Researcher: How does this starting minibinder sit on its target, a stage 0 sporulation protein A homolog from Bacillota?
Target: MRVAVCDDEQIIRSITVKLLKEYSNQVSIDFEILTFSSGEELLQYNKDIDIILMDIEMDGIDGIKTTDLIYRRNPKTLTILLTSHVRRFKEGYKVHAFRFMTKPIQRSEFKEYMNDAIAEILGNKTITLRKDGVDMKVYIRNILYIAAQFGYSEIWTTKDMFRSELSLLQWEDQLDKTLFFRCHKKYIVNVGQIEDLIKNIVILKNGEKVKVSRRKYPDLREIFINFNVTH
Starting design: MKPILNFSKKEAEKIVRAFIPIMKEFFEELEKDPDNKDLRKELREFHDIAYDLWKKFNLDDKYKETLDEYRKKLQ

The predicted pose of the binder on its target:
């Protein structure tokens, strides 16, 4: 995963890189960390970048203009804006910035926004599923849960159900554990699709219910709370 | 894929809470300079964003009273 830090102050770049390395270790995701000292330098970089931590207050083109140009180049690039002045958030809102932070960077807010960015990137990935002899690309975010059946698995999405020869164990190995949790011997749930947890029952956003084993419930509740900070 | 910001209710509330004191400062400056078109334009932009977020994310009614007060002053 490619993550850029764009700030004209070397001290801020160093602090942000340190925070990114700490986060990378905590979540066990390898980052290719790039640093840029100006918007012009960043715009000359010719590979896709997944996440940009972008200082607004830069000489030359500022972070707002840089973010606008990056968005036009690749709307999938997620920009987290950094500024000393909250009033600059208005400008960032207009150029489709993903998140906004004030300086000095607070560790809890940094972690929260990085969690949000990772979940967005992972949810934007697709897998190929087959239905009625046709291969279809399905966004990871649209998967509700995966259910074990005799000799196959069912992948339940927001629109359709698909069948697969993969077992739940094989699905666990392929799916990212930040989004998917084996909540029962028969079920893997997408944490981002959980509406509520009531005792041993997951209630999904489409109203469907999925069992959670008693042993798995405490871990799932912790993950659900952390994933949906607004709950 | 969708190009819009993926805000949560918590993020929307943080922005609205951050904009309220900014709007207060701009109103105080505008009272000193009522014909300042640039101040009025800035204040309206902050208000419109905050109001849109309040409405879209169904934020607490306590913010509605404050936003309505500032809207009246923006005549």
């Amino acid at each position: 995963m490619r993550v850029a830090v764009c700030d004209d102050e070397q001290i801020i770049r160093s602090i942000t890189v340190k925070l990114l390395k700490e986060y990378s270790n905590q979540v066990s995701i390898d980052f290719e960390i790039l640093t840029f000292s100006s918007g012009e330098e960043l715009l000359q970089y010719n590979k896709d970048i997944d996440i940009i931590l972008m200082d607004i207050e830069m000489d030359g083109i500022d972070g707002i203009k840089t973010t606008d140009l990056i968005y036009r180049r690749n709307p999938k690039t997620l920009t987290i804006l950094l500024t000393s002045h909250v009033r600059r958030f208005k400008e960032g809102y207009k150029v489709h910035a993903f998140r906004f932070m004030t300086k000095p960077i607070q560790r809890s807010e940094f972690k929260e926004y990085m969690n949000d960015a990772i979940a967005e990137i992972l949810g934007n990935k697709t897998i190929t599923l087959r239905k009625d002899g046709v291969d279809m690309k399905v966004y990871i975010r649209n998967i509700l849960y995966i259910a074990a059946q005799f000799g196959y698995s069912e992948i339940w999405t927001t629109k359709d159900m698909f069948r697969s020869e993969l077992s739940l164990l094989q699905w666990e190995d392929q799916l990212d554990k930040t989004l998917f949790f084996r909540c029962h011997k028969k079920y893997i749930v997408n944490v981002g699709q959980i509406e509520d947890l009531i005792k041993n029952i997951v209630i999904l956003k489409n109203g469907e219910k999925v069992k959670v084993s008693r042993r798995k419930y405490p871990d799932l509740r912790e993950i659900f709370i952390n994933f949906n900070v607004t709950h | 894929m969708k190009p819009i910001l993926n805000f949560s209710k918590k993020e929307a509330e943080k922005i609205v809470r951050a904009f309220i004191p900014i709007m207060k400062e701009f109103f105080e400056e505008l009272e000193k300079d009522p014909d300042n078109k640039d101040l009025r334009k800035e204040l309206r932009e902050f208000h419109d964003i905050a109001y849109d977020l309040w409405k879209k994310f169904n934020l607490d009614d306590k913010y509605k009273e404050t936003l309505d007060e500032y809207r009246k002053k923006l005549q």

Modeller: The structures and binding effects here are all computed, not measured. The binder uses an N-terminal loop and two helices. Its Phe7, Ile15 and Phe19 lie against an aromatic patch formed by the target's Phe89, Tyr93 and Phe100. From the second helix, Glu42 and Glu45 form salt bridges with the target's Lys90.

Researcher: What does glutamate 11 to phenylalanine do, in the first helix?

Modeller: Predicted affinity is much higher, and this becomes the working design. The glutamate hydrogen-bonds to the target's Tyr113 but sits near its acidic Glu112 and Asp116. Phenylalanine gives up that bond, stays against Arg99 and Tyr113, and reaches Phe100. Relieving charge repulsion while covering aromatic surface probably explains the gain.

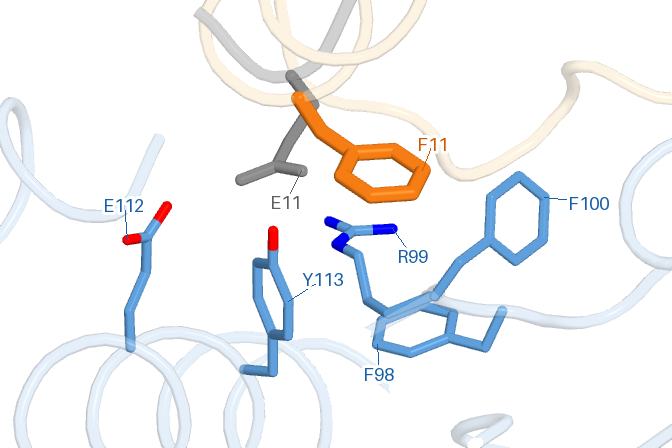
Glutamate 11 to phenylalanine, with the old side chain gray, the new one orange, and target residues including Arg99, Phe100 and Tyr113 blue. Throughout, dashed lines are the polar contacts of just the one model drawn; the text goes by what most predictions agree on, which may be fewer bonds.

Researcher: What about proline 3 to histidine, phenylalanine 7 to leucine, serine 8 to isoleucine and lysine 14 to isoleucine?

Modeller: The calculation strongly disfavors them, and the binder has no reliable placement. In the working design, which stands, Pro3 and Phe7 rest on the target's Tyr93, Ser8 touches its His231, and Lys14 pairs with its Glu109. Disturbing any of these could matter.

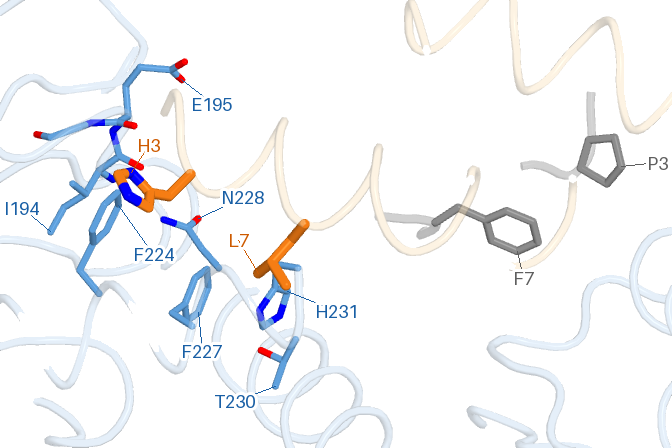
Phenylalanine 7 to leucine and proline 3 to histidine, overlaid on the earlier pose, with target residues including Phe224, Phe227 and His231.

Researcher: And phenylalanine 46 to tyrosine, in the second helix?

Modeller: Predicted affinity is about the same, so the swap is not kept. The ring still lies against the target's Lys90, and the added hydroxyl hydrogen-bonds to the backbone of Arg87. That bond may only repay the cost of taking the hydroxyl out of water.

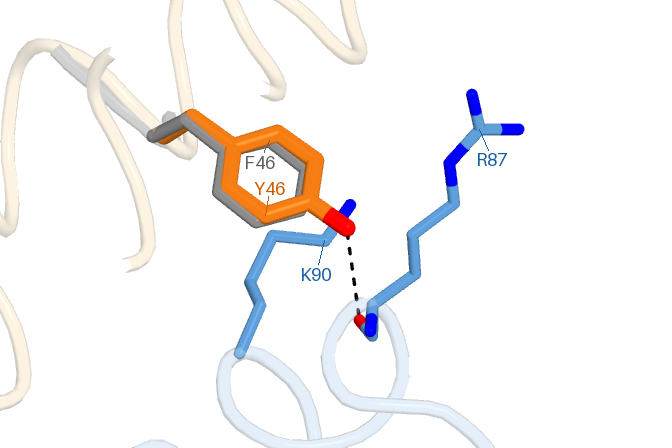
Phenylalanine 46 to tyrosine, beside the target's Arg87 and Lys90.

Researcher: Suppose that swap comes with alanine 18 to isoleucine, phenylalanine 26 to leucine and glutamate 42 to aspartate.

Modeller: The set is expected to help, and all four enter the working design. Alanine only grazes the target's Val86, whereas isoleucine fits against Val86 and Phe89. Leu26 largely withdraws from the target's Arg87, Asp42 preserves the salt bridge to Lys90, and Tyr46 makes its backbone bond again. Since tyrosine alone is neutral, better hydrophobic filling at 18 is a plausible cause, though no design isolates it.

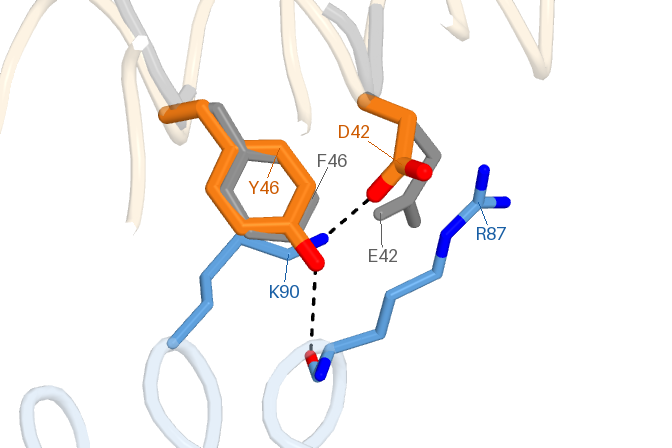
Phenylalanine 46 to tyrosine and glutamate 42 to aspartate, with the target's Arg87 and Lys90.

Researcher: How about isoleucine 4 to valine, phenylalanine 7 to tyrosine, phenylalanine 11 to isoleucine and isoleucine 18 to leucine?

Modeller: They are expected to hurt badly and are dropped. No dependable pose emerges. Ile4 has no lasting contact to lose, but Phe7 and Phe11 both cover the target's Phe100, and Ile18 meets its Phe89. Reshaping them together may spoil the hydrophobic fit.

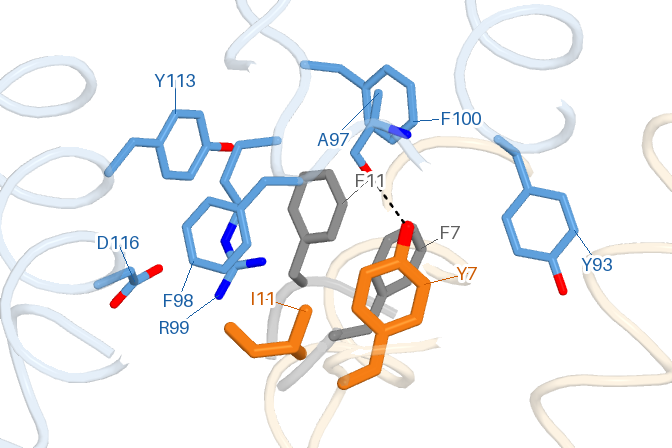
Phenylalanine 7 to tyrosine and phenylalanine 11 to isoleucine, near the target's Tyr93, Phe100 and Tyr113.

Researcher: What happens with lysine 2 to proline, isoleucine 4 to glycine and isoleucine 15 to leucine?

Modeller: This design is favored by the calculation and becomes the working design. Leu15 touches the target's Phe89 and Phe100, as isoleucine does. Pro2 and Gly4 just brush its His96 and Tyr93, where their predecessors make no lasting contact. Nearby, the binder's Met1 gains backbone hydrogen bonds to the target's Tyr71 and His96, and Pro3 settles against Tyr93. Rigid proline and flexible glycine may let the loop lie closer, but the credit belongs to the set.

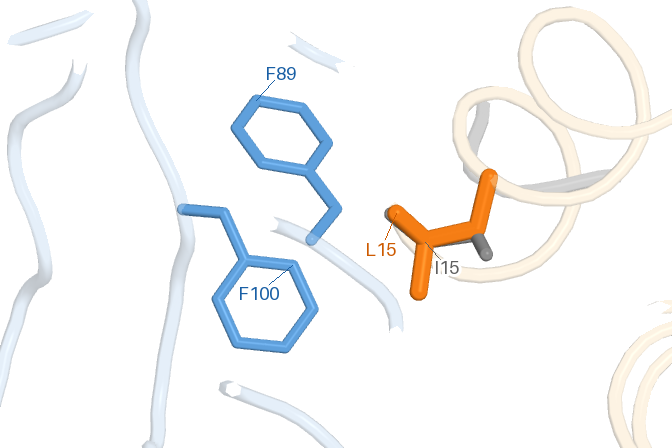
Isoleucine 15 to leucine, beside the target's Phe89 and Phe100.

Researcher: And serine 8 to threonine, in the loop?

Modeller: It is expected to make little difference and is left out. Serine rests against the target's His231, while threonine lightly touches Arg99 and Asp116 instead. Either small polar side chain seems acceptable.

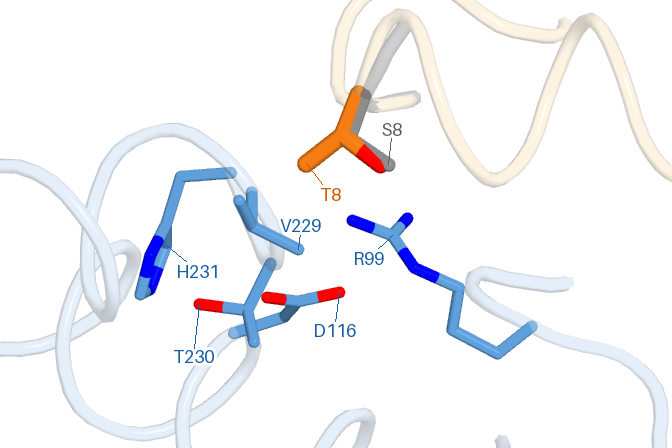
Serine 8 to threonine, with the target's Arg99, Asp116 and His231.

Researcher: What of proline 3 to glutamate, asparagine 6 to glycine and lysine 37 to glutamate?

Modeller: Predicted affinity is lower, so the working design stays. Glu3 hydrogen-bonds to the target's Tyr93 but lacks proline's fit against Tyr93 and His96. Gly6 keeps the backbone bond to the target's Arg99 but loses asparagine's contact with Phe98, and Met1 loses its bond to His96. Position 37 has no steady contact either way, so a loosened loop is the likelier cause.

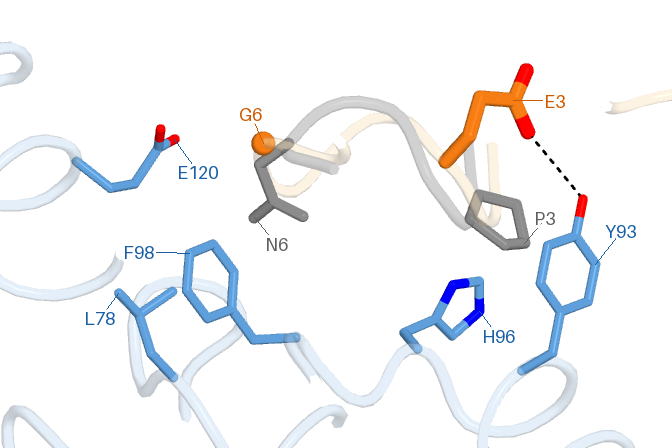
Asparagine 6 to glycine and proline 3 to glutamate, near the target's Tyr93, His96 and Phe98.

Researcher: Take phenylalanine 7 to histidine, lysine 9 to methionine and glutamate 45 to methionine.

Modeller: These are heavily disfavored by the calculation and are discarded. The binder shifts, and His7 fails to hold the target's Tyr93 and Phe100 as phenylalanine does. Met45 touches the target's Lys90 and Lys94 but cannot form glutamate's salt bridges. Position 9 remains unengaged, and Met1 loses its backbone bonds. Both the more polar ring and the missing charge could contribute.

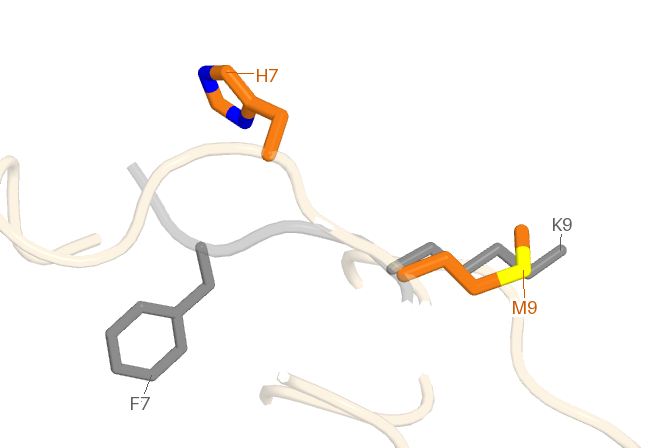
Phenylalanine 7 to histidine and lysine 9 to methionine, with the old binder overlaid on the new pose and no target residue near enough to draw.

Researcher: And lysine 9 to arginine, glutamate 29 to glutamine and aspartate 52 to glutamate?

Modeller: Predicted affinity is essentially unchanged, as is the working design. Position 9 still has no steady partner, and either acid at 52 only skims the target's Tyr93. Gln29 gives up a salt bridge to the target's Arg87, which suggests that pairing is dispensable, perhaps because the binder's Glu25 also serves Arg87.

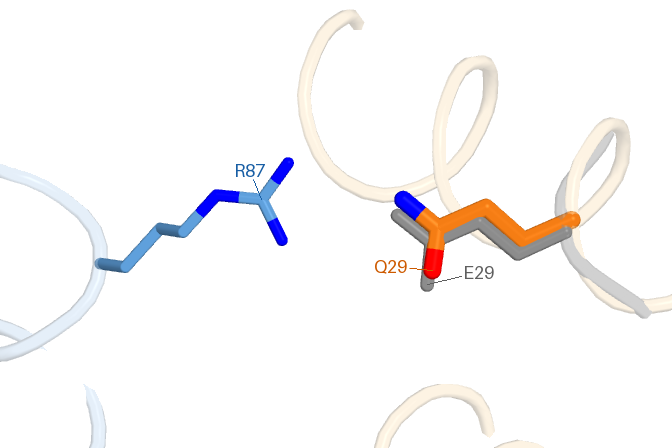
Glutamate 29 to glutamine, beside the target's Arg87.

Researcher: What about asparagine 6 to aspartate, serine 8 to arginine and glutamate 25 to arginine?

Modeller: Expect them to hurt greatly, so none is carried forward. In a shifted pose, Asp6 leaves the target's Phe98 and Arg99 to pair with Lys205, near the like-charged Glu195. Arg8 trades the target's His231 for a salt bridge with Glu120. Arg25 loses glutamate's pairing with the target's Arg87, which would tend to repel it. The new bridges apparently cannot make up for this and for the lost contacts of Met1 and Pro3.

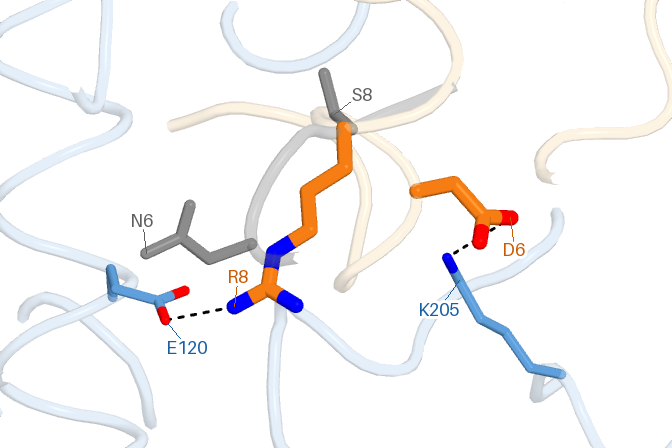
Asparagine 6 to aspartate and serine 8 to arginine, with the old binder overlaid on the new pose, near the target's Glu120 and Lys205.

Researcher: How do methionine 1 to valine, lysine 10 to leucine and phenylalanine 11 to histidine fare?

Modeller: The calculation disfavors them, and they are set aside. Val1 lacks methionine's backbone bonds to the target's Tyr71 and His96, and Leu10 cannot make lysine's salt bridge to Glu112. His11 keeps phenylalanine's neighbors and adds a hydrogen bond to the target's Tyr113. A polar ring may suit that spot less well, but the other losses could equally explain the result.

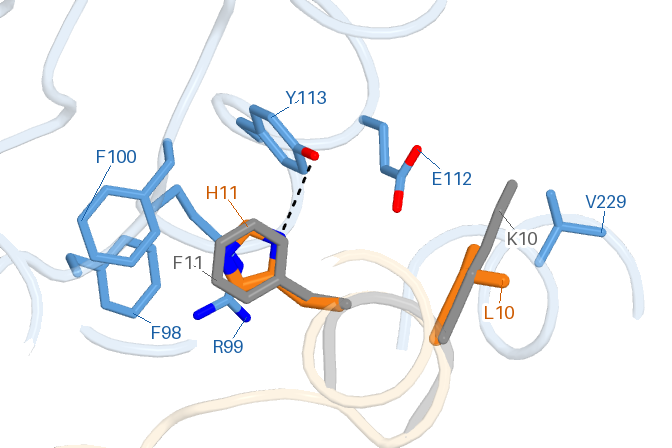
Phenylalanine 11 to histidine and lysine 10 to leucine, near the target's Phe100, Glu112 and Tyr113.

Researcher: And phenylalanine 7 to threonine, isoleucine 22 to lysine and glutamate 25 to alanine?

Modeller: Predicted affinity is far lower, with no trustworthy pose, so the working design holds. Threonine is probably too small to replace Phe7 against the target's Tyr93 and Phe100. Lysine puts positive charge where Ile22 meets the target's Val86 and Arg87, while alanine removes an acidic partner of that arginine.

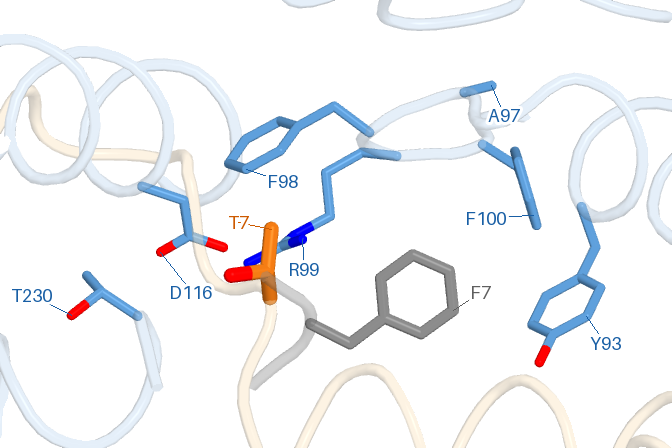
Phenylalanine 7 to threonine, overlaid on the earlier pose, with the target's Tyr93, Phe98 and Phe100.

Researcher: What about lysine 9 to glycine, leucine 15 to phenylalanine, isoleucine 22 to leucine and aspartate 42 to asparagine?

Modeller: The combination is expected to hurt severely and is not adopted. Phe15 adds the target's Tyr93 to leucine's contacts, Leu22 keeps Val86 and Arg87, and Asn42 turns the Lys90 salt bridge into a hydrogen bond. Met1 loses its bond to the target's Tyr71. Those changes hardly explain so large a drop. The bulkier ring might crowd the patch, or Gly9, though it has no steady contact, might weaken the first helix.

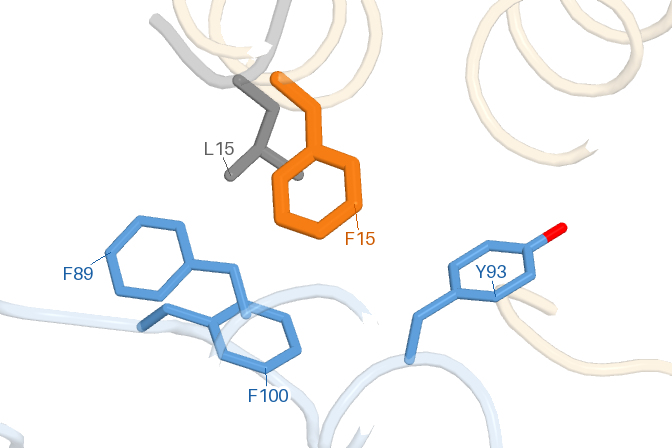
Leucine 15 to phenylalanine, among the target's Phe89, Tyr93 and Phe100.

Researcher: And leucine 53 to glutamate, in the second helix?

Modeller: Predicted affinity is lower, and leucine stays. It only grazes the target's Tyr93, whereas glutamate presses against that residue and hydrogen-bonds to it. Partly burying a charge may cost more than the bond returns.

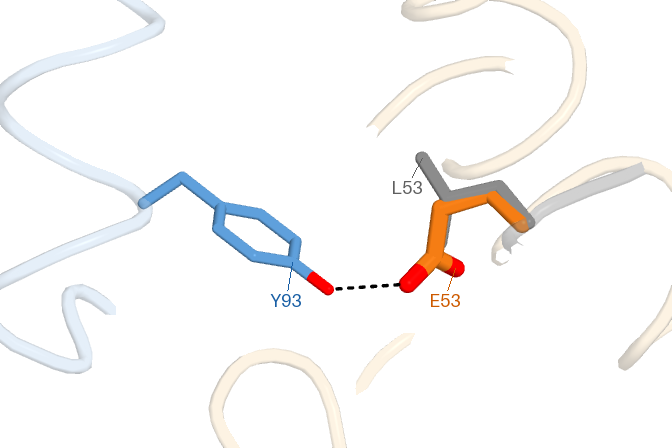
Leucine 53 to glutamate, beside the target's Tyr93.

Researcher: Which design comes out best overall?

Modeller: The working design, whose predicted affinity is far above the start's, with a confidently modelled interface. It carries Pro2, Gly4, Phe11, Leu15, Ile18, Leu26, Asp42 and Tyr46.
Final design: MPPGLNFSKKFAEKLVRIFIPIMKELFEELEKDPDNKDLRKDLREYHDIAYDLWKKFNLDDKYKETLDEYRKKLQ

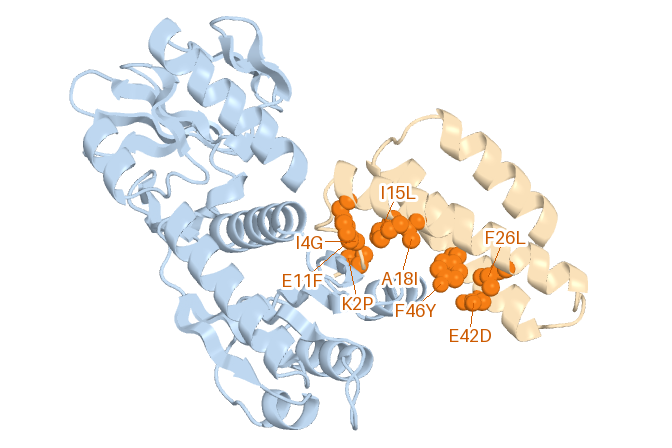
The whole final complex, with the target pale blue, the binder pale orange and side chains that differ from the start as orange spheres.

Researcher: So what does this target want from a binder?

Modeller: The predictions favor hydrophobic cover for its aromatic patch. The clearest case is phenylalanine at binder position 11, against the target's Phe100 and Tyr113. Phe7 also looks important, since every design replacing it fares much worse, though always alongside other swaps. The best design continues that surface with Phe19 and aliphatic side chains at 15, 18 and 22, while its Met1, Pro3 and Asn6 hold the loop along the target.

Around the patch, the predictions favor complementary charge: binder lysines at 10 and 14 for the target's Glu112 and Glu109, and acids at 25, 42 and 45 for its Arg87, Lys90 and Lys94. They argue against glutamate at 11 or 53 and, less directly, against positive charge near the target's Arg87 or added bulk at 15. An extra hydrogen bond, as at 46 or 53, is no guarantee of higher predicted affinity.